Nanobody design against a Marinobacter UDP-3-O-[3-hydroxymyristoyl] glucosamine N-acyltransferase non-repeat region domain-containing protein

Target sequence: MELTMTKRSYRLGDIASELGAELKGNPDTEINGLATLQAASPGQIAFLANPSYGRYLTETSASAVILSQSTADQCPTNVLLLDNPYLAMLA

Starting nanobody (numbered sequentially along the chain, as is the target): DVQLVESGGGVVQPGGSLRLSCVASGYTYRFNYMGWYRQAPGKEREKVAHIISDIFTAYADSAKGRFTISRDESKNTVYLQMNSLRPEDTAAYYCRADSGRYGTYYWGQGTLVTVSS

Computed backbone of the complex, before any changes:
Amino acid sequence: MELTMTKRSYRLGDIASELGAELKGNPDTEINGLATLQAASPGQIAFLANPSYGRYLTETSASAVILSQSTADQCPTNVLLLDNPYLAMLA
Amino acid sequence: DVQLVESGGGVVQPGGSLRLSCVASGYTYRFNYMGWYRQAPGKEREKVAHIISDIFTAYADSAKGRFTISRDESKNTVYLQMNSLRPEDTAAYYCRADSGRYGTYYWGQGTLVTVSS
């Protein structure tokens, strides 16, 4: 099953509020798509649920990354912090 | 004590529509993940659709373009609008809700959908 967004565009702050995530970054960032961490482009949100994929975190072109607290300091862009059970649901 | 109660099932002709509802009662956690599953006689239970915090949705290939999952923004209620129903959609439909925060999840009792001429 492929995960998609219910609207064409979301404000990042609104995504954070709906998920119950802590946002580190600009809440006015526009998010218009979803992709994997290694495939993401500007305007897209990505997630890091499997720690073995953490190597892609520093090179991603995503406008925001959903991840756990343990990897947040490595992220070069906006961060949404979620507990690991929620991250697993996004994958 | 959390309970999920499905409703809206019934008998409908091919090409018809049904709207399923699932209401969470008892303990009132906000469930970030809610989904619909189905089980036809002699088959394994399969996921039909899920919704995460009203932002993200996913559908099984068999449901895409015909079924729509949605939530009531103010309540612990999830819906499945089923259009263009086919005989192969005949199954018991089950609601699932995951809190995510404590790793707990709940299933409903099911509502029967029969698509037959």

All structures and outcomes described here are computed predictions, and none has been checked by experiment.

1. The first candidate, D54→S + T57→R + G103→Y, was a better predicted binder than the starting nanobody. In CDR2, D54 had placed its negative charge close to the target's E18. Serine hydrogen-bonded to that glutamate instead, and its backbone bonded to target Y10 as well as T6. R57 kept the threonine's backbone pairing with target T4 and its packing on T6, and added a backbone hydrogen bond to T4. In CDR3, Y103 reached target P85, where glycine had made no lasting contact. Relief of charge repulsion was a plausible reason for the gain, although the binder's E73 now lay near E18 and no edit was isolated. This candidate became the baseline.

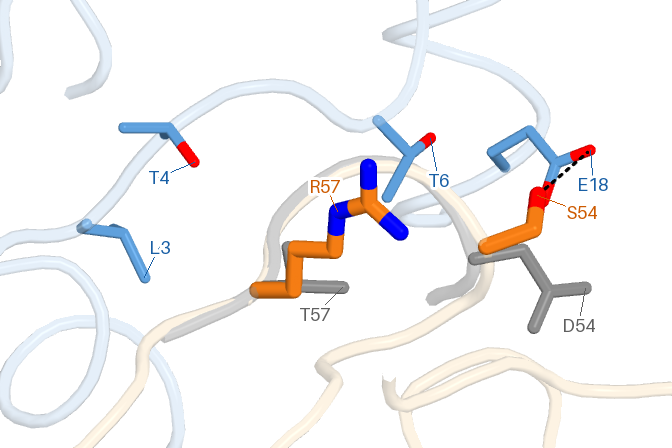
The T57→R and D54→S edits beside target L3, T4, T6 and E18, with old side chains in gray, new ones in orange and target residues in blue. Throughout, dashed lines are the polar contacts of just the one model drawn; some don't hold up in repeat predictions, and the text doesn't count them.

2. Y33→M + S53→R + R101→L made predicted binding much weaker. In the baseline, Y33 of CDR1 lay against Y86 and M89 on a target helix, S53 of CDR2 only grazed target E18, and R101 of CDR3 had no persistent contact. The candidate could not be placed reliably on the target, so there were no new contacts to show which edit was responsible. The baseline was kept.

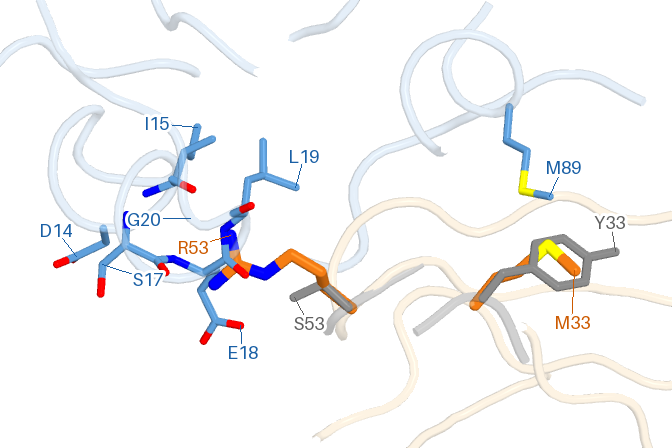
S53→R and Y33→M laid onto the baseline's pose, near target E18, L19, G20 and M89.

3. S53→R alone gave a far poorer predicted binder, again with no dependable binding position. An arginine might seem a natural partner for target E18, which the serine had hardly reached. It is also much larger, and one reading was that the surrounding binder residues, as they then stood, could not accommodate it. The edit was set aside.

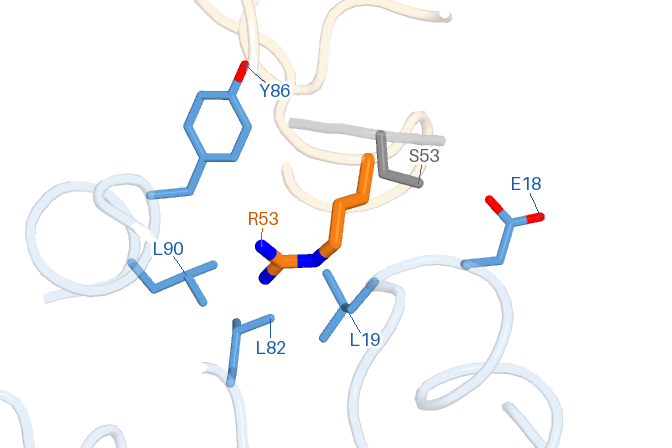
S53→R laid onto the baseline's pose, among target E18, L19, L82, Y86 and L90.

4. Y33→M + I51→E + S53→R was predicted to stabilize the complex. R53 now hydrogen-bonded to the backbone of target E18 and lay along E18 and L19. M33 kept the tyrosine's contact with target M89 but gave up Y86, while E51 made no lasting contact where isoleucine had brushed target T6. Elsewhere, the binder's N32 gained target M89, its F56 exchanged L3 for I66, its R30 stopped packing on E18, and its E73 was no longer near that glutamate.

Arginine at 53 was therefore sensitive to its surroundings. This candidate differed from the second only in carrying E51 and retaining R101, so M33 alone had not been enough to accommodate it, at least alongside L101. E51 may have acted indirectly on the loop's shape or charge balance, but the contacts did not show how. All three edits entered the baseline.

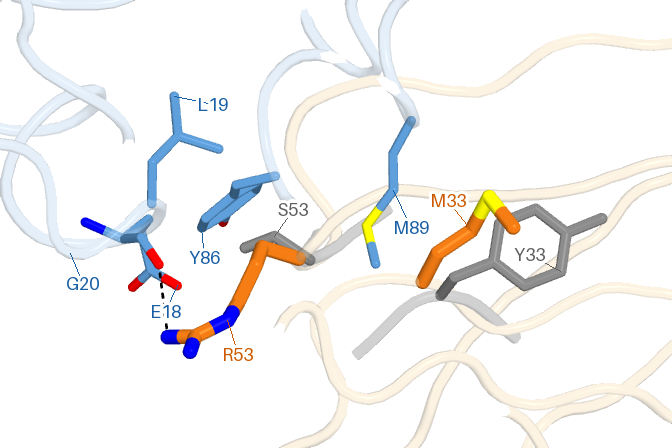
S53→R and Y33→M with target E18, L19, G20, Y86 and M89.

5. With R53→Q + A58→N + Y103→W, predicted binding was far weaker and no convincing complex emerged. The edits removed the arginine lying along target E18 and L19, put a polar amide where alanine had met the nonpolar target residues M1 and L3, and enlarged the ring on target P85. Any of these could have been costly, and the baseline stayed as it was.

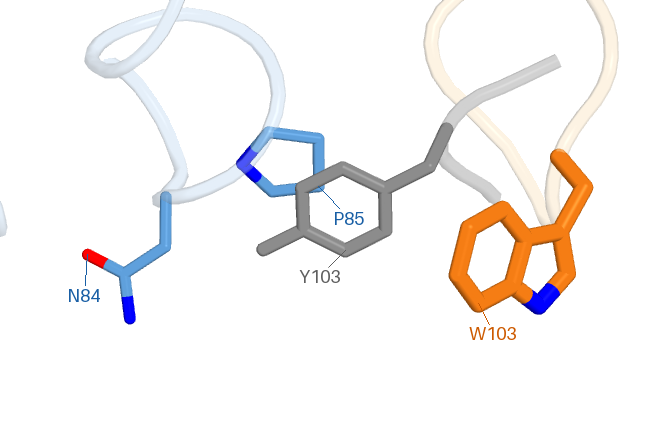
Y103→W laid onto the baseline's pose, next to target N84 and P85.

6. I52→M + R53→S + Y59→V was predicted to destabilize the complex severely. I52 of CDR2 had bridged target L3, M89 and L90, whereas methionine held only L90. S53 made the same kinds of contact with target E18 and L19 as the arginine, and V59, like the tyrosine, merely skimmed target M1. The binder's N32 gained a hydrogen bond to target Y86 but lost M89, its I55 lost L19, its F56 lost L90, and its E73 came close to E18 again. The thinner hydrophobic packing made position 52 a likely culprit, though not a proven one. None of the edits was kept.

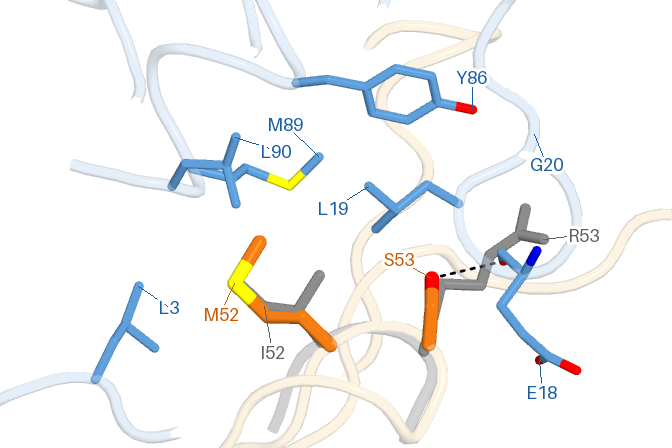
I52→M and R53→S with target L3, E18, L19, Y86, M89 and L90.

7. S54→H + I55→P + Y103→R produced a much poorer predicted binder, for which no reliable pose was found. The binder's I55 had paired its backbone with target T6 and set its side chain among Y10, I15, E18 and L19. Proline has no amide hydrogen to donate and restricts the backbone, so it could have spoiled both roles. The larger residue at 54 and the loss of the tyrosine on target P85 may also have contributed. The baseline was unchanged.

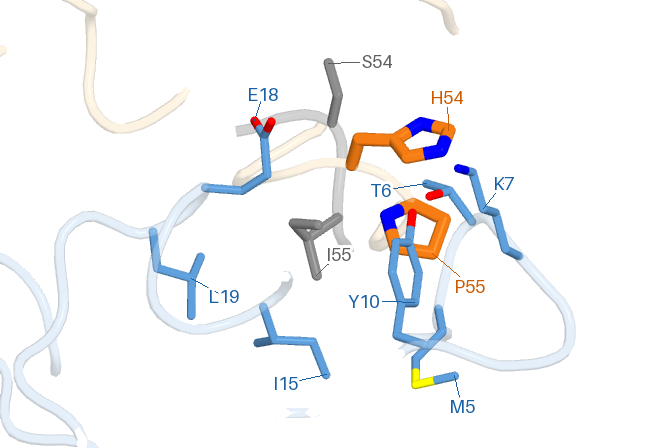
I55→P and S54→H laid onto the baseline's pose, near target T6, Y10, I15, E18 and L19.

8. Predicted binding also fell sharply with F56→L + A58→L + Y103→E, which left the nanobody's placement uncertain. F56 of CDR2 had sat in a hydrophobic pocket formed by target M5, L19, L34, I66 and L90. Leucine would probably have filled that pocket less well, while at 58 it may have been too bulky against target M1 and L3. Glutamate at 103 also put a charge where a ring had met target P85. These effects could not be separated, and the candidate was dropped.

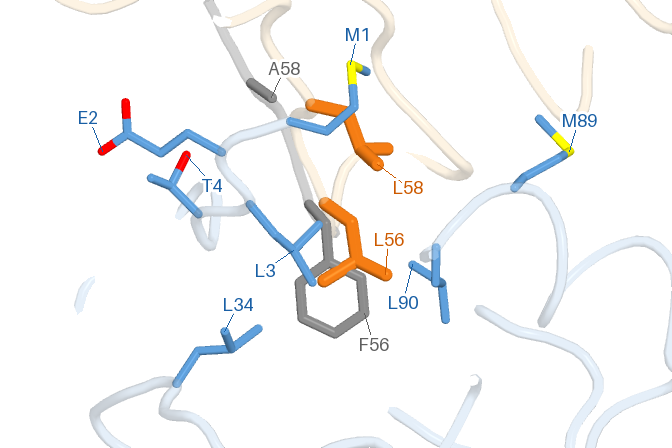
F56→L and A58→L with target M1, L3, L34, M89 and L90.

9. M33→A + I52→Y + Y59→F was predicted to destabilize the complex greatly, and it too lacked a trustworthy pose. Alanine shortened the side chain that had rested on target M89, and tyrosine brought a large ring and a hydroxyl to the nonpolar patch of target L3, M89 and L90. Those changes seemed more likely to matter than removing the hydroxyl of Y59, which had scarcely reached target M1. The baseline stood.

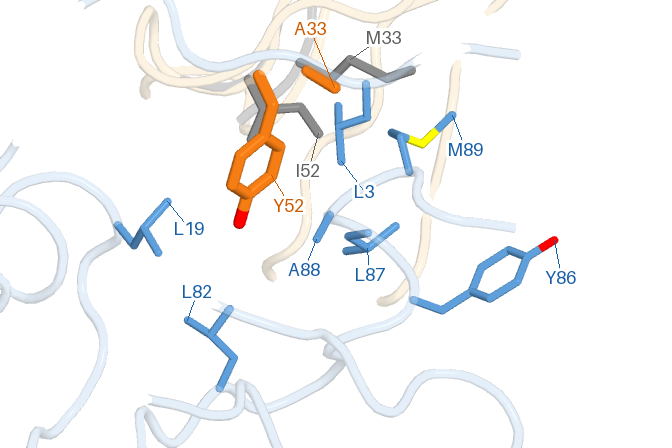
I52→Y and M33→A with target L3, L19, Y86 and M89.

10. The single edit I52→L gave a far poorer predicted binder. Leucine kept target L90 but left L3 and M89 for L19 and F47. Its neighbours changed partners too: the binder's F56 traded target L90 for F47, its M33 gained L90, and its N32 lost M89. R53 lost its hydrogen bond to the backbone of target E18, and the binder's E73 approached that glutamate. Since the two side chains are isomers, the cost most likely came from shape, with isoleucine's branch near the backbone suiting this patch better. I52 was retained.

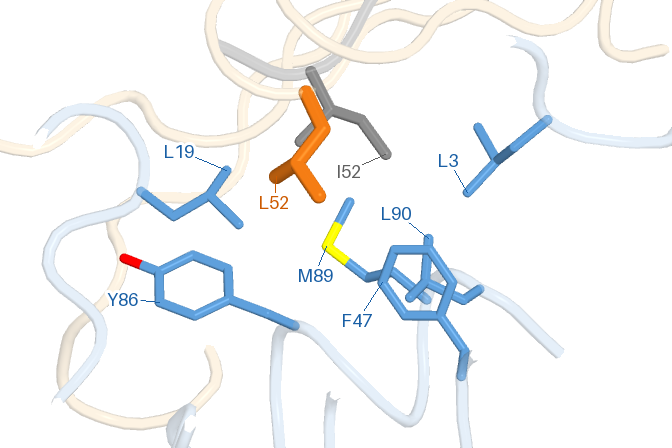
I52→L among target L3, L19, F47, Y86, M89 and L90.

11. R53→K weakened predicted binding. Lysine still lay against target L19 but neither packed on E18 nor bonded to its backbone, and the binder's R30 lost its salt bridge to E18. Positive charge alone was evidently insufficient here. Arginine's flat guanidinium group, with its greater scope for hydrogen bonding, probably fitted this part of the helix better, and it stayed in the baseline.

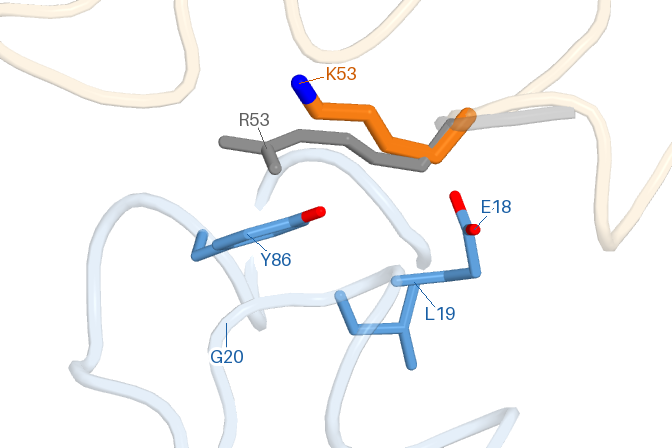
R53→K with target E18, L19, G20 and Y86.

12. I55→L + R57→T + Y103→G left predicted binding essentially unchanged. L55 reproduced the isoleucine's backbone bonds to target T6 and its packing on Y10, I15, E18 and L19. T57 preserved the backbone pairing with target T4 but not the additional hydrogen bond, and G103 gave up target P85. The binder's R53 gained a hydrogen bond to target Y86 and lost L19, while its F56 lost L19 and I66. Two of the first candidate's edits had thus been reversed at no net cost, which suggested that neither was essential, unless leucine compensated. The baseline was not replaced.

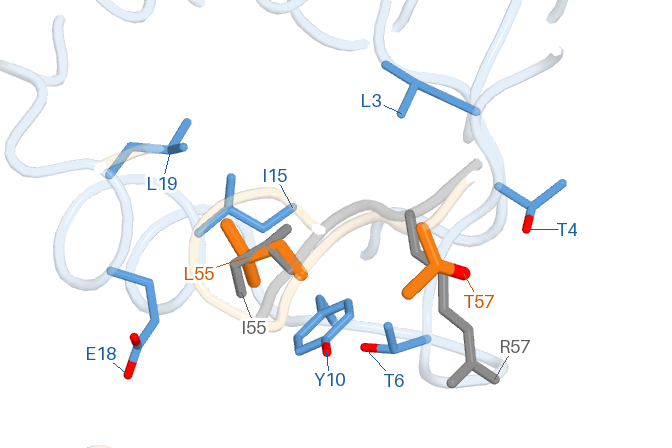
I55→L and R57→T with target T4, T6, Y10, I15, E18 and L19.

13. With S54→N, predicted binding was stronger. The baseline's serine had made a backbone hydrogen bond to target T6, and asparagine bonded through its backbone to both T6 and Y10. No new side-chain contact accounted for the gain. Asparagine readily adopts turn conformations and may have steadied CDR2, without the starting aspartate's negative charge beside target E18. This candidate became the baseline.

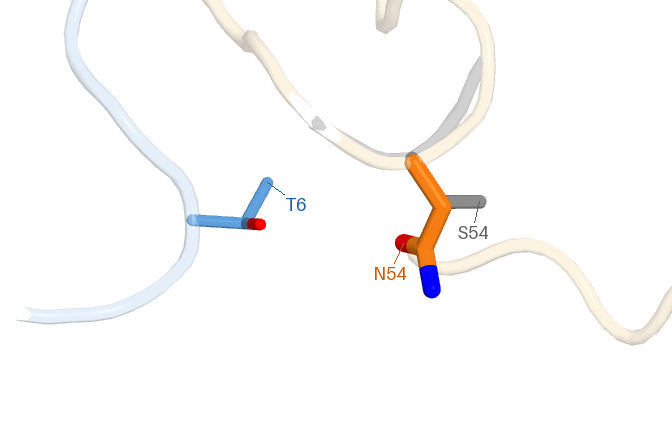
S54→N next to target T6.

14. R53→S + N54→G + R57→T was a poorer predicted binder. In this baseline, R53 had packed on target E18 and L19 and hydrogen-bonded to both Y86 and the E18 backbone. Serine retained only L19. G54 and T57 preserved the backbone bonds of the residues they replaced, while the binder's I55 lost target L19 and its N32 gained a hydrogen bond to Y86. The missing arginine contacts offered the clearest explanation, although glycine may also have loosened the loop. The edits were discarded.

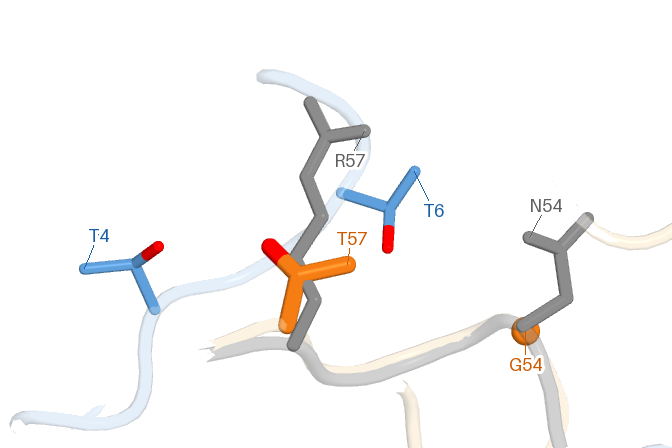
R57→T and N54→G with target T4 and T6.

15. M33→Y + R53→S + N54→G made predicted binding far weaker, with no well-defined complex. It shared two edits with the previous candidate, but kept R57 and restored the tyrosine beside target M89. Y33 and S53 had coexisted in the starting nanobody, so the result probably reflected their new context, which included E51 and G54. The baseline was retained.

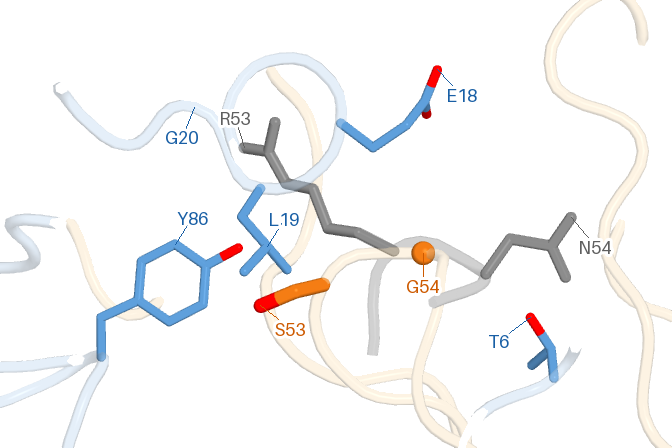
R53→S and N54→G laid onto the baseline's pose, near target T6, E18, L19 and Y86.

16. N54→F was predicted to destabilize the complex. Phenylalanine kept the backbone bonds to target T6 and Y10 and added packing on E18. The binder's R53 also gained a salt bridge to E18, and its F56 reached target F47. However, the binder's I52 lost target M89 and L90, and its N32 lost M89. The new contacts apparently did not repay the loss of packing on that helix, and asparagine was kept.

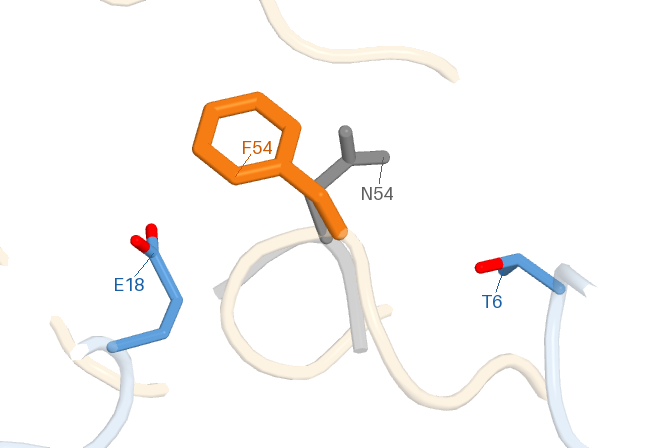
N54→F with target T6 and E18.

The best design was the thirteenth candidate, carrying Y33→M + I51→E + S53→R + D54→N + T57→R + G103→Y. It was a far better predicted binder than the starting nanobody, and its interface was modelled with confidence.

Final sequence: DVQLVESGGGVVQPGGSLRLSCVASGYTYRFNMMGWYRQAPGKEREKVAHEIRNIFRAYADSAKGRFTISRDESKNTVYLQMNSLRPEDTAAYYCRADSGRYYTYYWGQGTLVTVSS

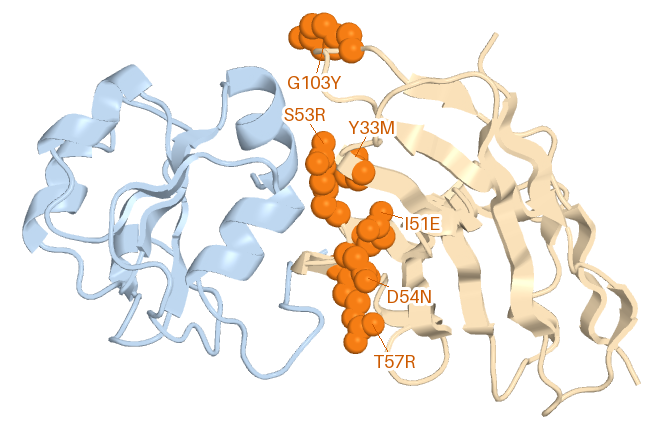
The whole final complex, with the target in pale blue, the binder in pale orange and side chains that differ from the start as orange spheres.

For this target, the predictions favor an interface carried mainly by CDR2. Its backbone at 54, 55 and 57 should remain free to hydrogen-bond with target T4, T6 and Y10. The nonpolar surface is best met by isoleucine at 52, against target L3, M89 and L90, and an aliphatic residue at 55, where leucine appeared to serve as well as isoleucine. Phenylalanine in the pocket at 56 and a small alanine at 58 are worth preserving, although they were changed only alongside other edits.

Around target E18, the predictions favor the salt bridge from the binder's R30, a neutral asparagine at 54 and arginine at 53, the last having helped only in the company of M33 and E51. The binder's N32 and M33 cover target Y86 and M89, while the side chains at 57 and 103 seem less critical. Best avoided are reshaping position 52, lysine at 53, a bulky ring at 54 and, on less direct evidence, proline at 55 or an acidic side chain close to target E18.